# Editing a nanobody against an AsnC family regulator

The target, an AsnC family transcriptional regulator from Bacillales: MGDQVEGIDELDLKILSYLQDDGRMTFKEIAARIGVAERTVRLRVANLKEDGVLSIVGVVSPIKVGLKTMAAIQIVAEQQKIQQCINELMELDEVRFVSLTTGEYQILSEVCVRSQEELGDFVEQKLNNVTGILRMNIILELKIFKNKFNFIRE

The starting nanobody: QVQLQESGGGLVQAGGSLRLSCAASGSTSNIKSMGWYRQAPGKLRELVAAIRSDGSTTYADSVKGRFTISRDNAKNTVYLQMNSLKAEDTAVYYCNALRQEGFEFDFYWGQGTQVTVSS

Predicted complex (target, then binder):
């Protein structure tokens, strides 16, 4: 990432690098570290947010707030119903991730619930009614060692 | 593989009764639950009733007290007794089975049977 990416230059990348590590770092401090005017940082951050490149949010640990069961779910879906299946999965609050995949399974999803009992209820009561699911395999995540959103590397 | 065959649908007057049957065949070991869903034209498919292998049951609020699900384990067949039928019960009724082996789940559906309730 040494060169400019489309619509994002080297200055933007430096700003993003600081904010991905500390979303509360002030524009004054960022400007001082980079060697530019504070107004420049403020304008760049506003543009990055408007363009959807940057979102500043609090990240919550699911386990520490009582969502102690996380599972990946591999889904075989009826060929002509894959998109409908995806759309219905996206509407379920327990589902944090949905992707279209290659291979034996068409959809990879991830769910986060309070317990294995709640996971079983979710399968029987909600997933059973999702259009197009033929088969699925549940992979319980026993320990999570890394779950980061740090994509900018200098 | 599990195959589901529904029967018992048809035309009935409001206030009448019908009994639906769904026979499961094929690899029927490890069926965790069986049940009935229905779909009226232009509406989303909805659960009507389900019965689990431990005998516990679930009913949609709209059918409680009027519909009864039961299972004959020897025949791998579930029944839906529908009493006090209303025009709103008109729909295609689908048998559903959920098979579980460890962490793998298979979902099976019948082809559906039409229930039409006339005034």
């Amino acid at each position: 990432m040494g060169d400019q990416v489309e619509g994002i230059d080297e200055l933007d990348l430096k700003i993003l690098s600081y904010l991905q590590d500390d979303g509360r770092m002030t524009f004054k401090e960022i400007a001082a570290r980079i060697g530019v005017a504070e107004r420049t940082v403020r304008l760049r951050v506003a543009n990055l947010k408007e363009d959807g490149v940057l979102s500043i949010v609090g990240v919550v640990s699911p386990i520490k707030v009582g969502l102690k069961t996380m599972a990946a779910i591999q889904i075989v879906a009826e060929q002509q119903k894959i998109q409908q299946c995806i759309n219905e999965l996206m509407e379920l609050d327990e589902v944090r991730f949905v992707s279209l995949t290659t291979g034996e399974y068409q959809i990879l999803s991830e769910v986060c619930v309070r317990s294995q009992e709640e996971l079983g209820d979710f399968v029987e009561q909600k997933l059973n009614n999702v259009t197009g699911i033929l088969r699925m395999n549940i992979i319980l995540e026993l320990k999570i060692f890394k779950n980061k959103f740090n994509f900018i590397r200098e | 593989q599990v195959q589901l065959q529904e029967s018992g649908g048809g035309l009935v007057q409001a206030g009448g009764s019908l009994r639906l049957s769904c026979a499961a065949s094929g690899s029927t070991s490890n069926i965790k639950s069986m049940g009935w869903y229905r779909q009226a034209p232009g509406k989303l498919r909805e659960l009507v009733a389900a019965i689990r292998s431990d005998g516990s049951t679930t009913y949609a609020d709209s059918v409680k007290g009027r519909f009864t699900i039961s299972r004959d384990n020897a025949k791998n067949t579930v029944y839906l007794q529908m009493n006090s039928l209303k025009a709103e019960d008109t729909a295609v009724y689908y048998c559903n089975a959920l098979r579980q082996e460890g962490f793998e789940f298979d979902f099976y559906w019948g082809q559906g049977t039409q229930v039409t309730v006339s005034s």

The site spans a helical stretch of the target, including V123, E124 and N128, and the adjacent strand from L134 to I138. Residues are numbered sequentially along each chain, without an antibody numbering scheme. All complexes here are models, and the binding outcomes drawn from them are predictions, not measurements. Each step edits the incumbent, the best binder so far, and is compared with it.

## CDR3 along the target strand

Step 1. The binder's F103 forms a backbone hydrogen bond with target I138 and rests against I138 and L140. What does F103->N do?

Result: The edit is computed to be neutral and is not kept. Asparagine loses the side-chain contacts but retains the backbone bond, which probably matters more.

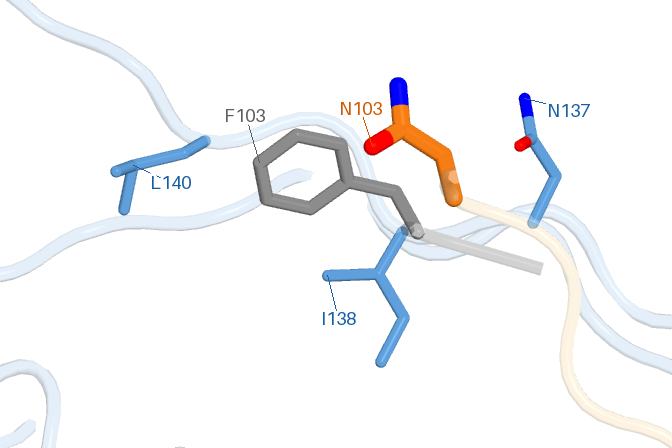
F103->N near target N137, I138 and L140, with the old side chain gray, the new one orange and target residues blue. Each close-up shows one of several predicted models, with close polar atoms joined by dashes; the text counts only contacts that most of the models share.

Step 2. The binder's D106 touches target R135, while its F107 contacts N128, I133, L134 and M136 and pairs backbones with L134. How does D106->T + F107->Y fare?

Result: The pair is computed to be strongly unfavorable, with no reliable placement of the binder. Removing a charge near arginine or putting a hydroxyl among nonpolar groups could each be responsible.

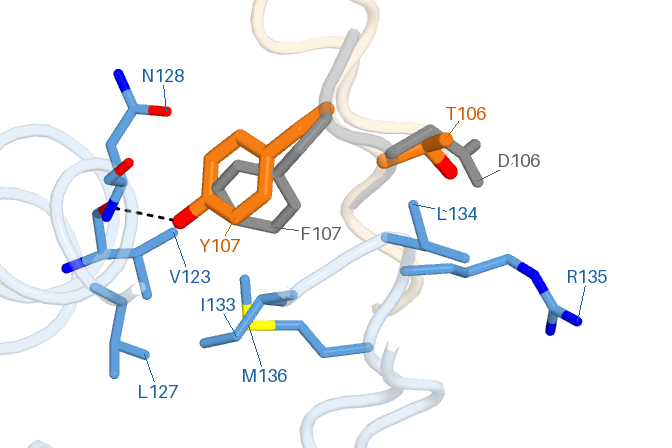
D106->T + F107->Y with target N128, I133, L134, R135 and M136.

Step 3. The binder's F105 lies against target V123, M136 and I138 and pairs backbones with M136. What follows from F105->E?

Result: This is computed to be highly unfavorable, and the binding mode becomes uncertain. Burying a carboxylate against three hydrophobic residues is likely costly.

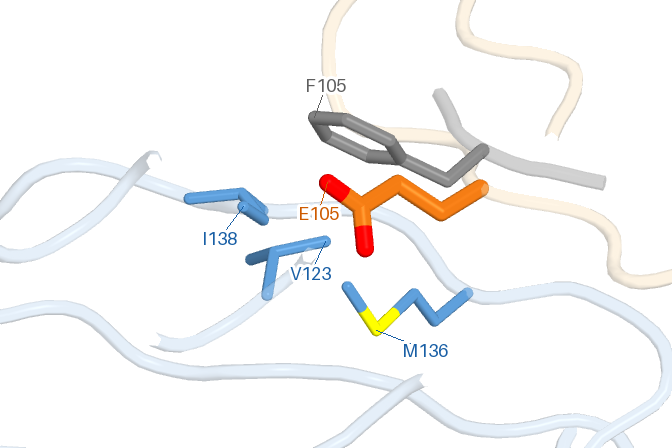
F105->E, overlaid on the incumbent's pose, with target V123, M136 and I138.

Step 4. What about F107->L, where the binder's ring meets target N128, I133, L134 and M136?

Result: Leucine is computed to be favorable and enters the incumbent. It keeps those contacts and the backbone bond. The binder's D106 now forms a salt bridge with target R135, while its F103 leaves target L140. A smaller hydrophobic group may let the loop settle better.

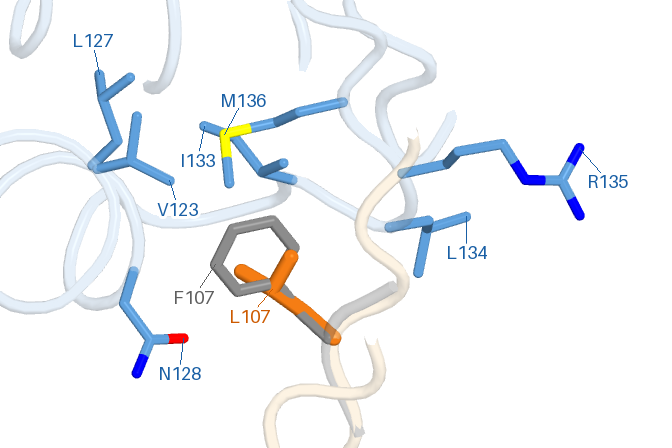
F107->L with target N128, I133, L134 and M136.

## The base and edge of CDR3

Step 5. The binder's N96 hydrogen-bonds to target N128. What is the effect of N96->E?

Result: The change is computed to be very unfavorable, leaving no dependable model of the complex. Glutamate is longer, charged and unable to donate a hydrogen bond, any of which might disrupt the pairing.

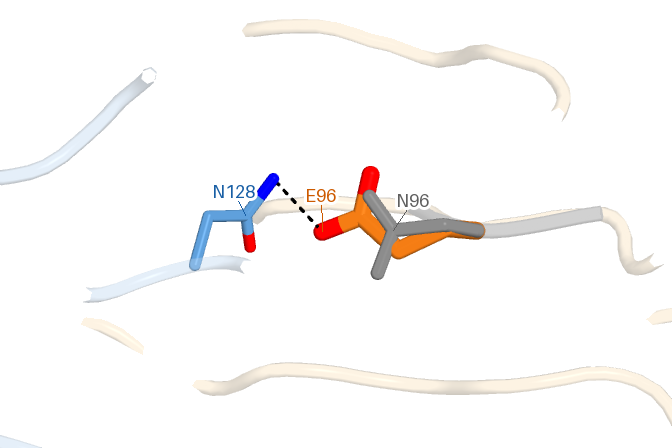
N96->E beside target N128.

Step 6. The binder's F103 contacts target I138 and pairs with its backbone, and its D106 bridges to R135. How does F103->L + D106->S compare?

Result: Together they are computed to be unfavorable. L103 keeps only the backbone bond, and S106 merely grazes target L134 and R135. The lost salt bridge is a plausible cause, though neither edit is isolated.

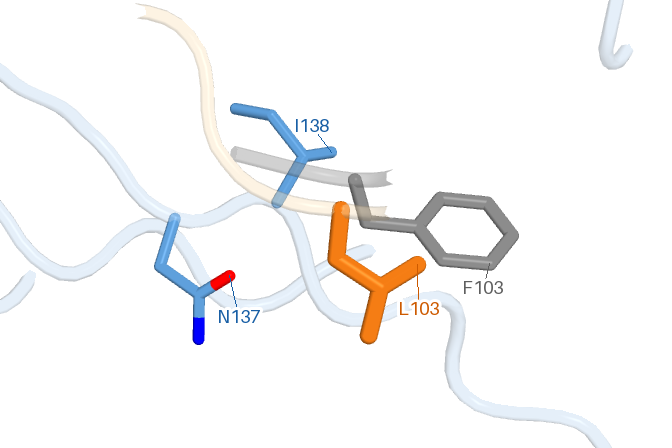
F103->L near target N137 and I138.

Step 7. With L107 in the binder, its F103 touches target I138 but not L140. What does F103->N do in this setting?

Result: Now the edit is computed to be favorable, and it is kept. Asparagine holds the backbone bond alone, so the contacts do not explain the gain. Perhaps a ring that has left L140 is too exposed to be useful. The same edit can fare differently as its neighbors change.

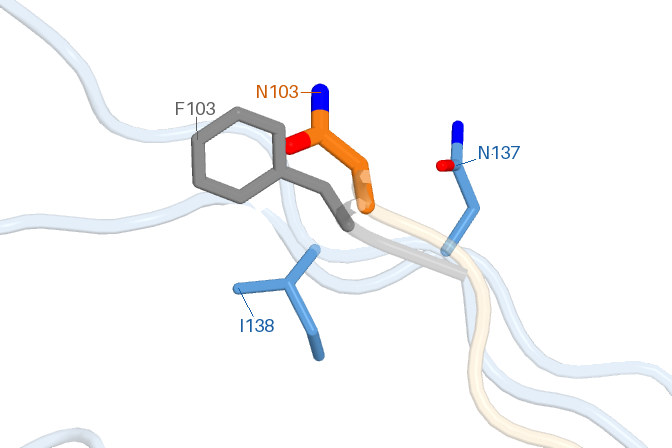
F103->N beside target N137 and I138.

Step 8. The binder's E104 touches target N137 and hydrogen-bonds to the target's Y105. The binder's F105 covers target V123, M136 and I138. What comes of E104->I + F105->Y?

Result: The combination is computed to be favorable and becomes the incumbent. I104 gives up the hydrogen bond but lies against target R135 and N137, and the new tyrosine preserves the ring's contacts. The binder's K32 also reaches target E124. Isoleucine's preference for strand geometry may help, but the credit cannot be divided.

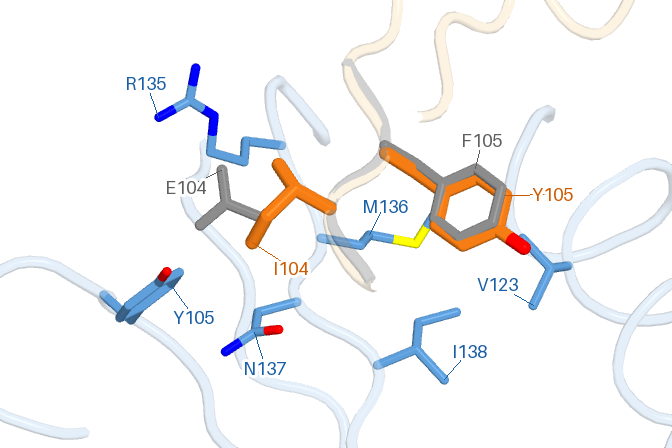
E104->I + F105->Y with the target's Y105, V123, R135, M136, N137 and I138.

## CDR3 between helix and strand

Step 9. The binder's L98 leans on target E124. What happens with L98->G?

Result: Glycine is computed to be unfavorable. It makes no lasting target contact, and the binder's K32 also loses E124. New contacts from binder positions 105 to 107 apparently cannot replace leucine's bulk.

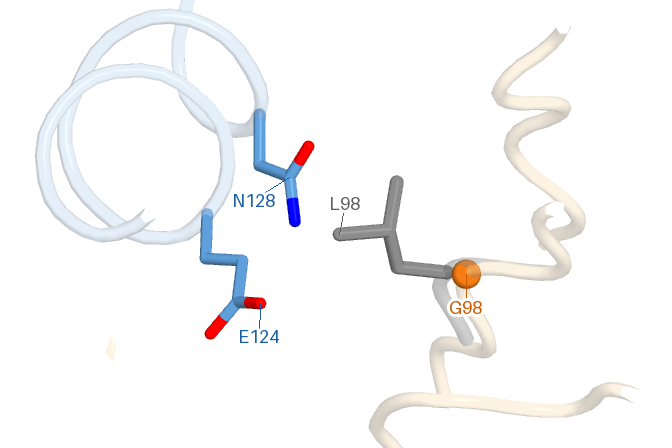
L98->G near target E124 and N128.

Step 10. The binder's N103 now touches target I138 and pairs with its backbone. Its L107 contacts N128 and I133 and pairs with L134. How does N103->Y + L107->D do?

Result: This pair is computed to be strongly unfavorable, and the binder's position is unresolved. Aspartate in a largely hydrophobic spot is the likelier culprit, since position 103 has already accommodated a ring.

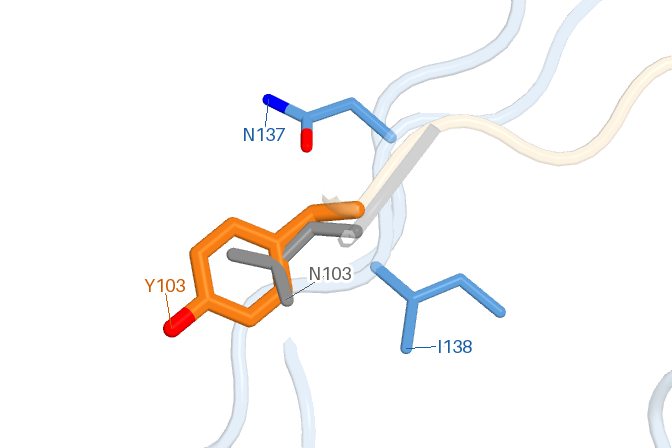
N103->Y, overlaid on the incumbent's pose, with target N137 and I138.

Step 11. What does L98->S do at the binder's contact with target E124?

Result: Serine is computed to be unfavorable. It fails to engage the target consistently, and the binder loses both K32's contact with target E124 and N96's bond to target N128. As with glycine, a small residue seems to leave neighboring contacts unsupported.

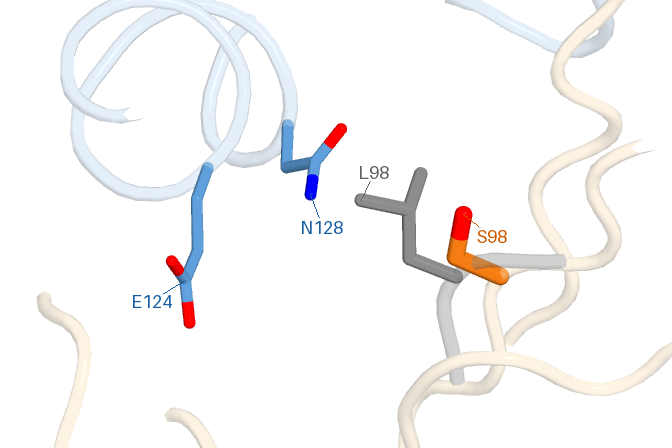
L98->S near target E124 and N128.

## CDR2 and the strand pairing

Step 12. The binder's S56, in CDR2, has no regular contact with the target. What does S56->K change?

Result: Lysine is computed to be neutral, so the incumbent stands. It does not engage the target either, and its charge presumably finds no partner.

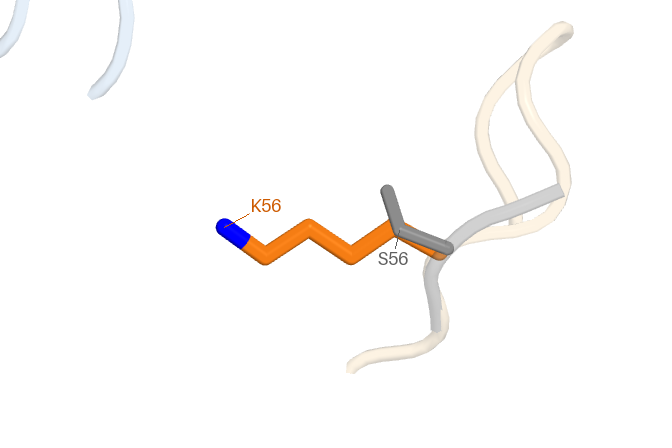
S56->K, with no target residue close enough to be drawn.

Step 13. The binder's N103 meets target I138 through contact and a backbone bond. What is the effect of N103->Q?

Result: The edit is computed to make little difference and is not kept. Glutamine retains the backbone bond and trades the other I138 contact for a hydrogen bond to target N137, perhaps an even exchange.

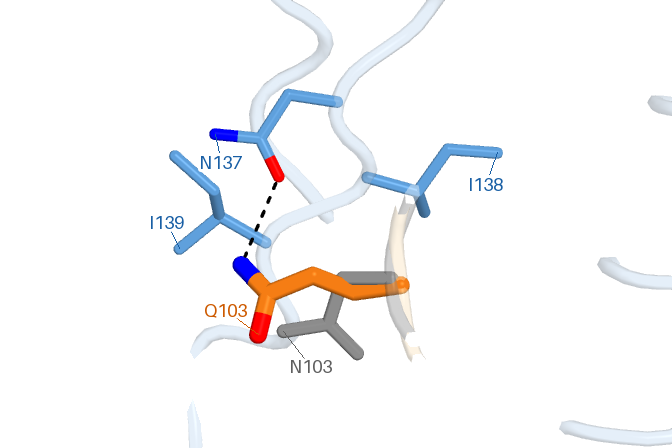
N103->Q with target N137, I138 and I139.

Step 14. The binder's R52 forms a salt bridge with target E124, and its Y105 covers V123, M136 and I138. How does R52->L + Y105->F fare?

Result: The pair is computed to be unfavorable. L52 touches target E124 and Q125, and the binder's S53 gains hydrogen bonds to E124, but the salt bridge and K32's contact disappear. F105 matches tyrosine's contacts, so the lost charge pair is the more probable cause.

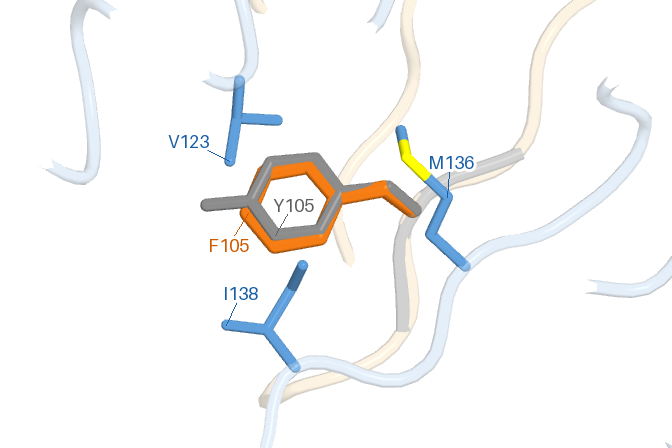
Y105->F with target V123, M136 and I138.

Step 15. The binder's L107 sits against target N128 and I133 and pairs with L134. What does L107->F do here?

Result: Phenylalanine is computed to be unfavorable, even though it adds contacts with target L134 and M136. This agrees with step 4 and suggests that fit matters more here than contact area.

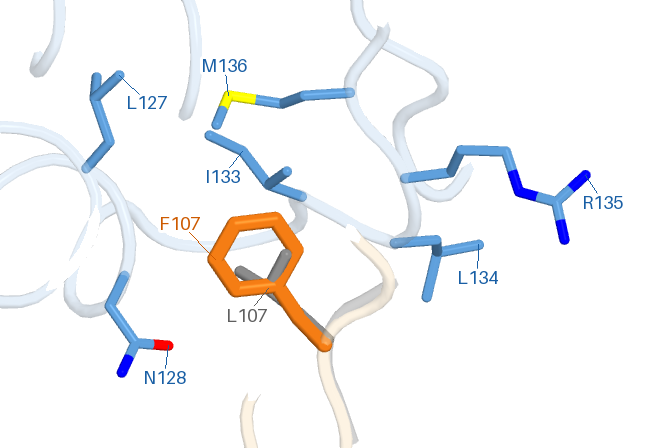
L107->F with target N128, I133, L134 and M136.

Step 16. The binder's I104 rests on target R135 and N137, and its D106 bridges to R135. What follows from I104->V + D106->M?

Result: These edits are computed to be unfavorable. Valine keeps isoleucine's partners, and the binder's L107 gains target M136, but methionine touches R135 without pairing with its charge. That loss probably matters, though valine may contribute.

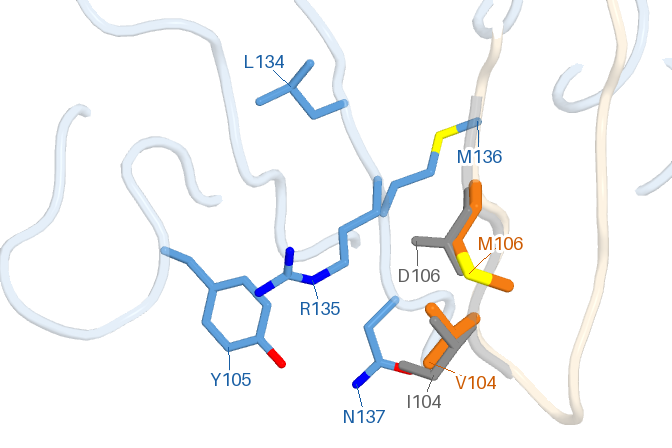
I104->V + D106->M with target R135 and N137.

## The whole interface

The best design carries F103->N + E104->I + F105->Y + F107->L. It is computed to be far more favorable than the start, with a confidently modeled interface.

Its sequence: QVQLQESGGGLVQAGGSLRLSCAASGSTSNIKSMGWYRQAPGKLRELVAAIRSDGSTTYADSVKGRFTISRDNAKNTVYLQMNSLKAEDTAVYYCNALRQEGNIYDLYWGQGTQVTVSS

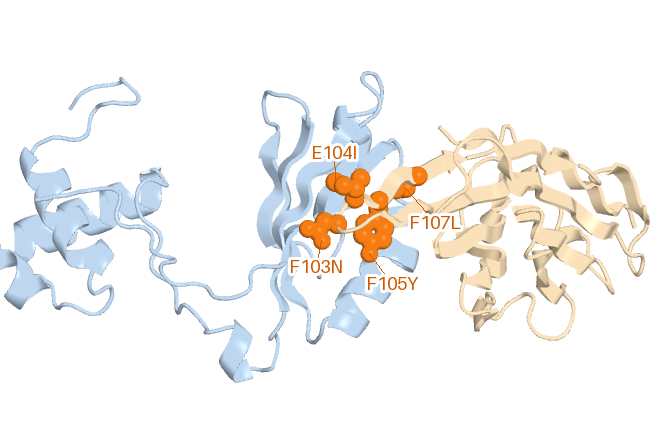
The final complex, with the target pale blue, the binder pale orange and side chains that differ from the start as orange spheres.

The predictions favor a CDR3 whose positions 103, 105 and 107 pair backbones with target I138, M136 and L134. They favor an aromatic ring at binder position 105, leucine over phenylalanine at 107, and a polar amide at 103 once that leucine is present. Isoleucine at 104 is supported only alongside tyrosine at 105.

Around this core, the favored binder keeps N96 for target N128 and a bulky L98 against target E124. Its framework Y37 and R45, never edited, hold target N129. Salt bridges from binder R52 to target E124 and binder D106 to target R135 appear worth preserving, although each is removed only alongside another edit. The predictions argue against small residues at 98 and against acidic side chains at 96, 105 and probably 107.